Tuning a minibinder against a DUF4115 protein from Priestia

The target was a DUF4115 domain-containing protein from Priestia, or possibly one domain of it: MTKALLIRKKKKKLKKKKTAKEKAEKEKAEKEKKDSGKQEYKEVQKTGRSATYALSGTDAFNLEVTSTQADTWLDVKNGKGNAFFSSILKKGETKEFDLTKETEARVNIGYSPGVELKVNGKAVDLPFDSSKQVRQVVTIQYQPAEAQ

The starting design was a minibinder of 72 residues: QKYSLEEMKAMFHEALSELSDYVKDPENYRKYMILLIKAKSEGDLLEAFREFLKENGIPEEYYEKMRRKINQ

A model of the two together, with the target as the first chain:
Amino acid sequence: MTKALLIRKKKKKLKKKKTAKEKAEKEKAEKEKKDSGKQEYKEVQKTGRSATYALSGTDAFNLEVTSTQADTWLDVKNGKGNAFFSSILKKGETKEFDLTKETEARVNIGYSPGVELKVNGKAVDLPFDSSKQVRQVVTIQYQPAEAQ
Amino acid sequence: QKYSLEEMKAMFHEALSELSDYVKDPENYRKYMILLIKAKSEGDLLEAFREFLKENGIPEEYYEKMRRKINQ
């Protein structure tokens, strides 16, 4: 077996492994996109620096928080006050939270300019203009589709 | 020193968040959020926090409470 044939055989095996992983990741992303396309994210209440949203029409609740401009304080707690994160989120850092088993999440953002939220892979707006409300609190009440 | 600098930063940021109802000017809150992020010592944190309280008319007892808390 020539060296060229052996190298081609190794590349084909690595390509198959990458393709299987990429297929699994693509299928997960397509499911999340499909689910997020059916989901409803609706403002329930808005006061001062805090807003509450209802998330429904989906069987998953995944939250991503990215800070693109600066370091910020971030805490993410459930409705019982248990913290999933309570620290500085660094500039350029993304934190991801699987909150599917929670009925409520409270997201406290200390420096909101440049902070981006995604719910199940779909970008959602912050409730306030970050130039006017540097600190924002976003509460998300999760209503799973089977809660009848 | 009982707490690391990172632990103390978390305590001061939580306090800032809890006291944010006193703050009328968002730029004042931004100033102190940044000062707490950039702090390099307990002294930096205490100085920034005390000025935050003073500029926003927040009772001095919050400074004493925090000072005692970080020395436990």

The site on the target combined strands, carrying Thr72, Trp73, Ser86, Ile88 and Asn108, with loops, carrying Arg49, Asp71, Lys90, Gly110, Tyr111, Pro113 and the stretch from Ser131 to Arg135. All structures and binding outcomes here were predicted by computer rather than measured.

1. The first round made the change His13Met in the binder's first helix. The histidine had no reliable contacts, because the starting design could not be placed on the target with confidence. Carrying His13Met, the predicted complex appeared far more stable than the start, and this variant became the running best. The methionine lay against the target's Thr72, Trp73 and Ile88. Its flexible, nonpolar side chain probably suited this largely hydrophobic patch better than a polar ring did.

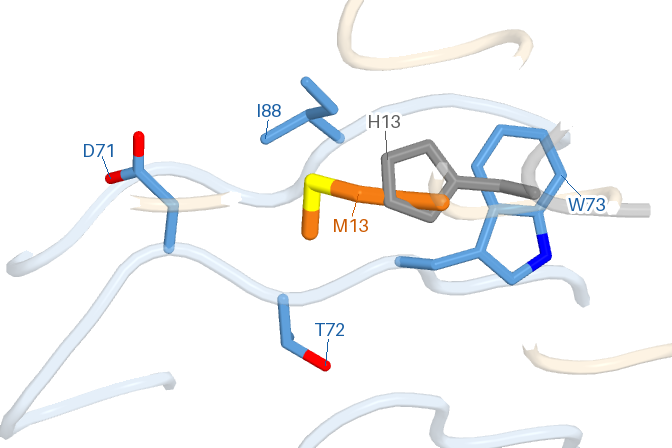
His13Met beside the target's Asp71, Thr72, Trp73 and Ile88, with the old side chain gray, the new one orange and target residues blue. Only one of the repeated predictions is pictured each time, with dashes for its possible hydrogen bonds; some don't hold up in repeat predictions, and the text doesn't count them.

2. Met13Ile replaced that methionine, which touched the target's Thr72, Trp73 and Ile88. In the model, the change rendered the binder far less sticky, so Met13 stayed. No dependable binding arrangement remained. Isoleucine is also hydrophobic, but it is shorter and branches next to the backbone, which suggests that reach and shape mattered here.

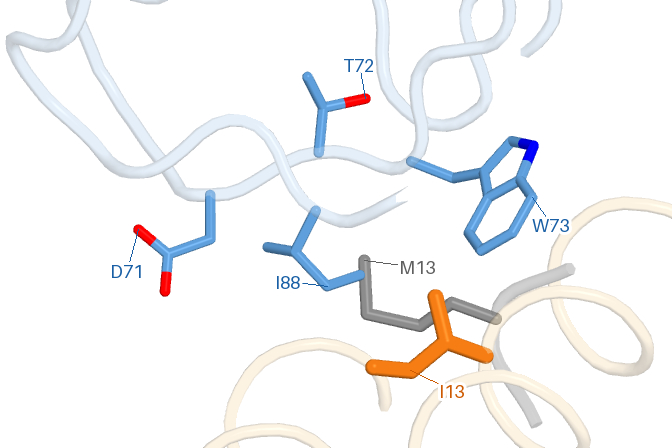
Met13Ile with the target's Asp71, Thr72, Trp73 and Ile88.

3. Ala10Leu enlarged a first-helix residue that rested on the target's Ile88. Computationally, this binder bound much less favorably than the running best and was dropped. It had no convincing position on the target, perhaps because leucine could not fit where alanine's methyl group had let the helix sit close.

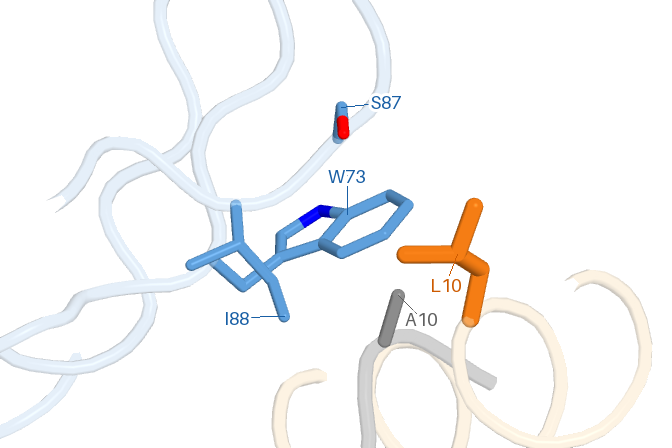
Ala10Leu with the target's Trp73, Ser87 and Ile88.

4. The binder was changed by Glu14Asp, shortening a first-helix side chain that lay against the target's Trp73. What followed was a predicted impairment of binding, and Glu14 was retained. The aspartate still touched Trp73, but its negative charge sat near the target's Asp75. Repulsion, with less length to steer the charge away, was a plausible cause.

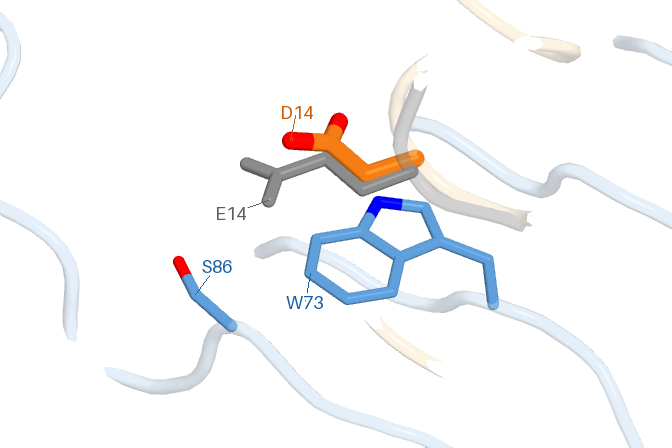
Glu14Asp near the target's Trp73 and Ser86.

5. Ile37Ser altered a residue in the second helix that leaned on the target's Tyr111. With this change, the modelled complex appeared far less stable than the running best, which stood. The serine made no lasting target contact. The binder's Arg30 now met Tyr111 while its Met33 lost that contact, its Asp21 lost a salt bridge to the target's Arg135, and its Glu6 no longer sat near the target's Asp71. Removing the hydrophobic side chain seemed to unsettle contacts on both helices.

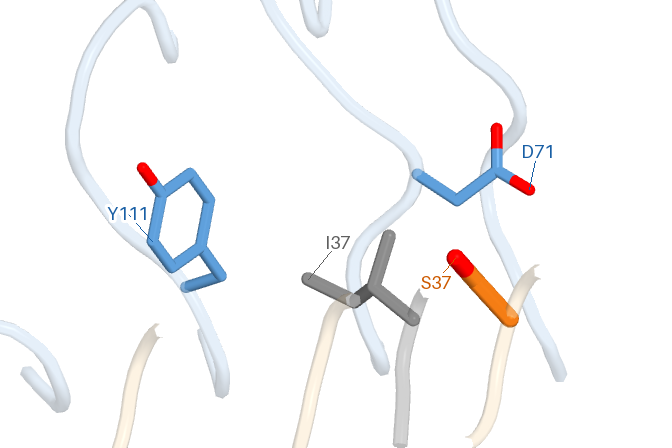
Ile37Ser with the target's Asp71 and Tyr111.

6. Met33Arg put a charge in the second helix, where methionine had covered the target's Gly110 and Tyr111. The change was predicted to make the binder much less sticky and was discarded. The binder could no longer be placed reliably. Burying arginine's charge against a glycine and an aromatic ring was probably too costly.

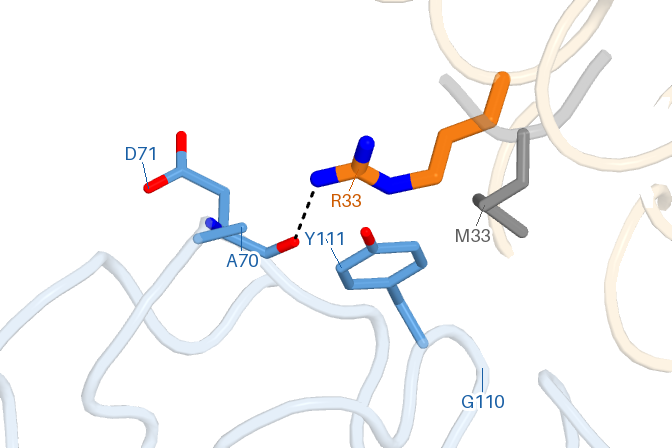
Met33Arg with the target's Ala70, Asp71, Gly110 and Tyr111.

7. Glu6Met removed a first-helix charge that formed a salt bridge with the target's Lys90 but also lay near its negative Asp71. Computationally, the variant bound comparably to the running best and was not adopted. The methionine only grazed the target's Ile88 and Lys90. Losing an attraction and a repulsion together may have left the balance unchanged.

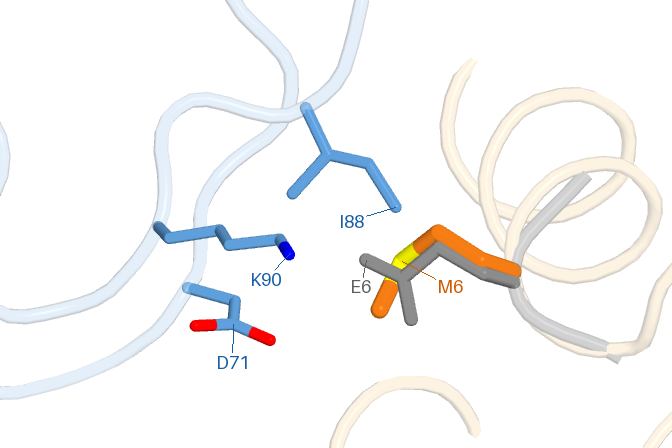
Glu6Met near the target's Asp71, Ile88 and Lys90.

8. The next change was Pro26Val, early in the second helix, where proline just brushed the target's Lys132. Predicted binding was enhanced, and Val26 joined Met13 in the running best. The valine made fuller contact with Lys132. Lysine's long hydrocarbon stem can partner a nonpolar group, which may explain the gain, though releasing proline's backbone constraint could also have helped.

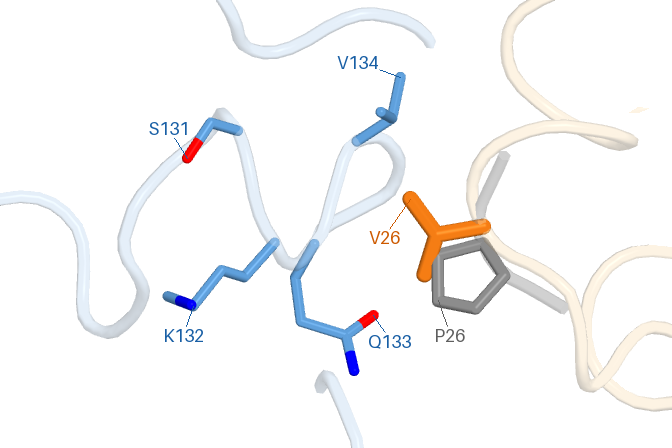
Pro26Val beside the target's Ser131, Lys132, Gln133 and Val134.

9. Ile37Ser was tried again on the updated binder, in which the isoleucine touched the target's Asp71 and Tyr111. The predicted complex appeared far less stable than the running best, so Ile37 stayed. The serine merely skimmed Asp71, and the binder's Arg30 again met Tyr111. Binder residues Met13 and Val26 lost contact with the target's Trp73 and Lys132, respectively. The repeat suggested that isoleucine's bulk helped seat the whole binder.

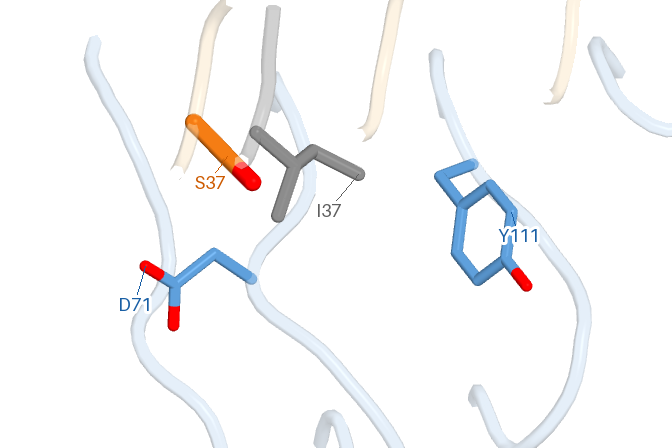
Ile37Ser beside the target's Asp71 and Tyr111.

10. Glu14Arg reversed the charge of the residue lying against the target's Trp73. In the model, the binder was about as sticky as before, and the running best stood. Arginine kept the Trp73 contact but approached the target's positive Lys77. The binder's Ser17 lost its hydrogen bond to the target's Asn108, and its Ser20 stopped resting on the target's Arg135. The contacts did not explain why this cost so little.

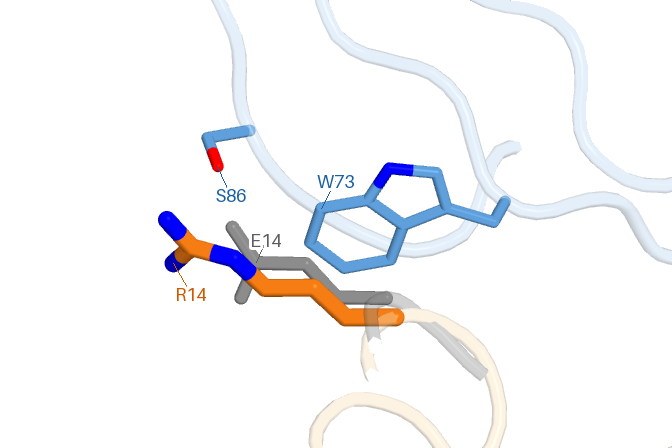
Glu14Arg with the target's Trp73 and Ser86.

11. Lys9Trp placed a large aromatic ring in the first helix, where lysine had only glancing contact with the target's Ile88. Computationally, this binder bound far less favorably than the running best and was set aside. No trustworthy arrangement emerged. The rigid ring may have crowded an edge where lysine could bend toward water.

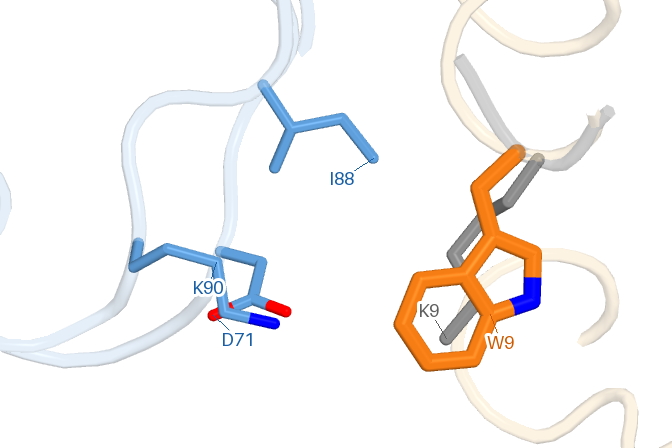
Lys9Trp, laid onto the earlier design's pose, with the target's Asp71, Ile88 and Lys90.

12. Ser20Ala removed a hydroxyl from the first helix. The serine had hydrogen-bonded to the target's Arg49 and Arg135, rested against Arg135, and shared a backbone hydrogen bond with Arg49. What followed was an enhancement of predicted binding, and Ala20 was carried forward. Alanine preserved the backbone bond and the packing against Arg135. Its stronger preference for helices may have outweighed the lost hydrogen bonds, which often add little when water competes for them.

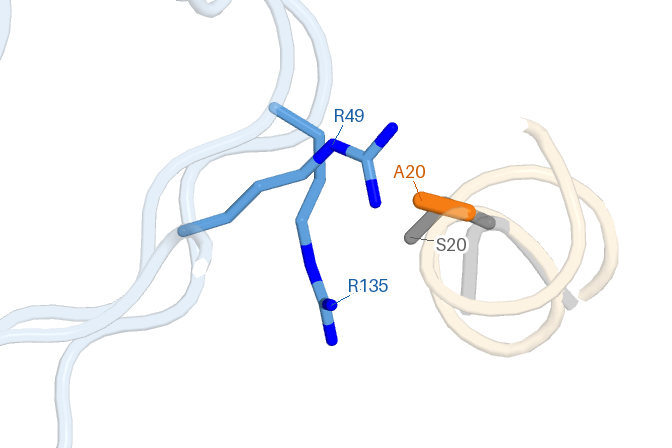
Ser20Ala with the target's Arg49 and Arg135.

13. Glu14Trp swapped the glutamate beside the target's Trp73 for an aromatic residue. The modelled complex appeared about as stable as the running best, and the change was not kept. The new ring also lay against Trp73, while the binder's Glu18 came near the like-charged Asp75 of the target. With glutamate, arginine and tryptophan all tolerated, position 14 seemed to need reach more than any particular chemistry.

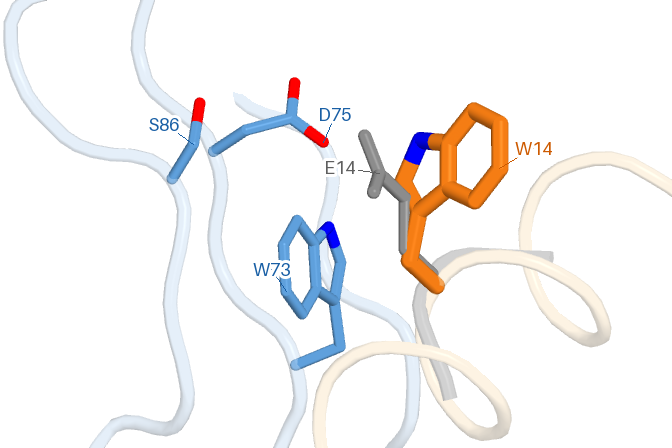
Glu14Trp near the target's Trp73, Asp75 and Ser86.

14. Glu18Arg reversed a first-helix charge that had no consistent partner on the target. The change left the binder no more or less sticky in the prediction, so Glu18 remained. The arginine formed a salt bridge with the target's Asp75 but also neared its Lys77, and the two effects probably offset each other.

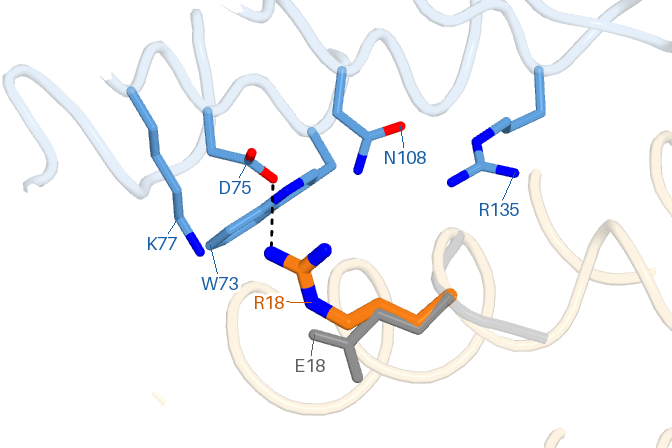
Glu18Arg with the target's Trp73, Asp75, Lys77, Asn108 and Arg135.

15. Arg30Phe replaced a second-helix arginine that lay against the target's Val134. Computationally, the variant bound much less favorably than the running best and was dropped. Its position on the target became uncertain. Although Val134 is hydrophobic, a stiff ring may have fitted poorly where arginine's slender chain could flex.

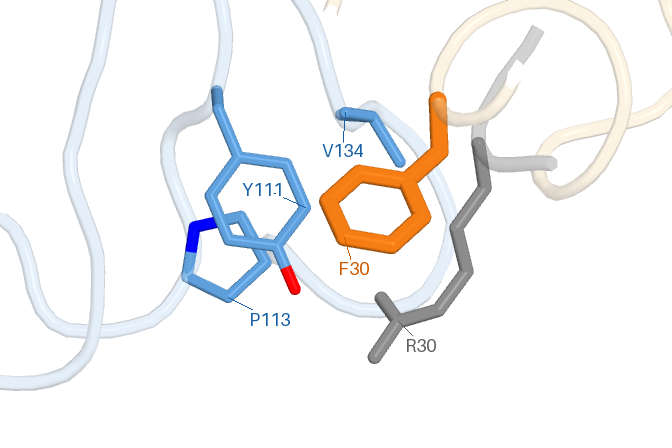
Arg30Phe with the target's Tyr111, Pro113 and Val134.

16. The binder was changed by Ala10Met, giving a long, flexible side chain to the position facing the target's Ile88. A large impairment of predicted binding followed, and Ala10 stayed. The methionine reached the target's Trp73 and Ser87 as well as Ile88, so the contacts alone did not explain the loss. Together with the leucine result, it suggested that extra bulk here kept the helix from seating well.

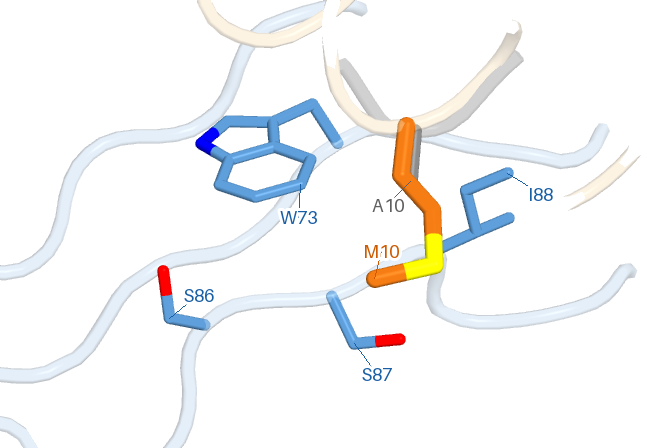
Ala10Met with the target's Trp73, Ser86, Ser87 and Ile88.

17. Tyr29Glu replaced a second-helix tyrosine that lay against the target's Gly110, Val134 and Arg135 and hydrogen-bonded to the Gly110 backbone. The predicted complex appeared far less stable than the running best, and Tyr29 was retained. The glutamate touched the target's Arg49 and formed salt bridges with it and Arg135, and the binder shifted. Its Lys9 met the target's Trp73, its Glu14 paired with the target's Lys77, and its Met33 reached Arg135. Meanwhile, its Glu6, Ala10 and Met13 parted from the target's Lys90, Ile88 and Thr72, respectively. The new charge pairs apparently could not replace the ring's fit.

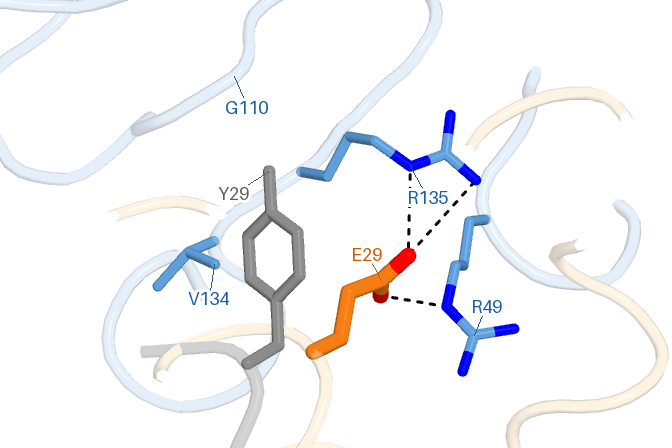
Tyr29Glu with the target's Arg49, Gly110, Val134 and Arg135.

The best design overall carried His13Met + Ser20Ala + Pro26Val. It had a confidently modelled interface and was predicted to bind far better than the start.

Its sequence was: QKYSLEEMKAMFMEALSELADYVKDVENYRKYMILLIKAKSEGDLLEAFREFLKENGIPEEYYEKMRRKINQ

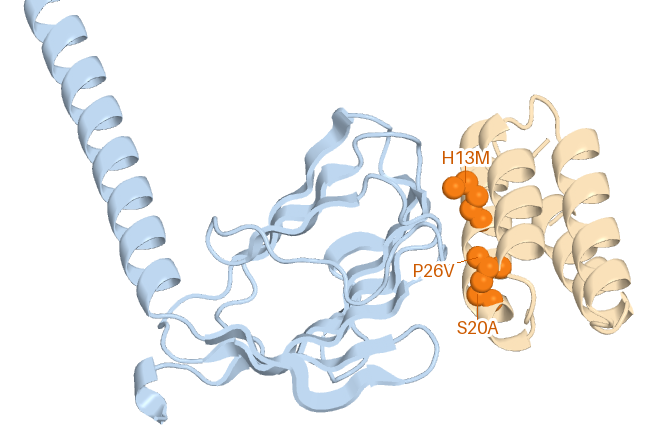
The whole final complex, with the target pale blue, the binder pale orange and the side chains that differ from the start as orange spheres.

The predictions favored a binder that laid one helix across the target's Thr72, Trp73 and Ile88 and another against its Gly110, Tyr111, Lys132 and Val134. On the first helix, they favored a flexible methionine at position 13, small alanines at 10 and 20, and something longer than aspartate at 14. On the second, they favored valine at 26, an aromatic tyrosine at 29, a flexible arginine at 30, and nonpolar methionine and isoleucine at 33 and 37.

Other modelled contacts came from binder residues that were never varied. Ser17 hydrogen-bonded to the target's Asn108, Asp21 paired with its Arg49 and Arg135, Val23 shared a backbone hydrogen bond with its Arg49, and Ile34 touched its Tyr111.

The predictions argued against added bulk at binder positions 9 and 10, early branching at 13, a rigid ring at 30, the charges tried at 29 and 33, and a small polar residue at 37. New salt bridges brought no predicted gain when they came with a nearby like charge or displaced well-fitted packing.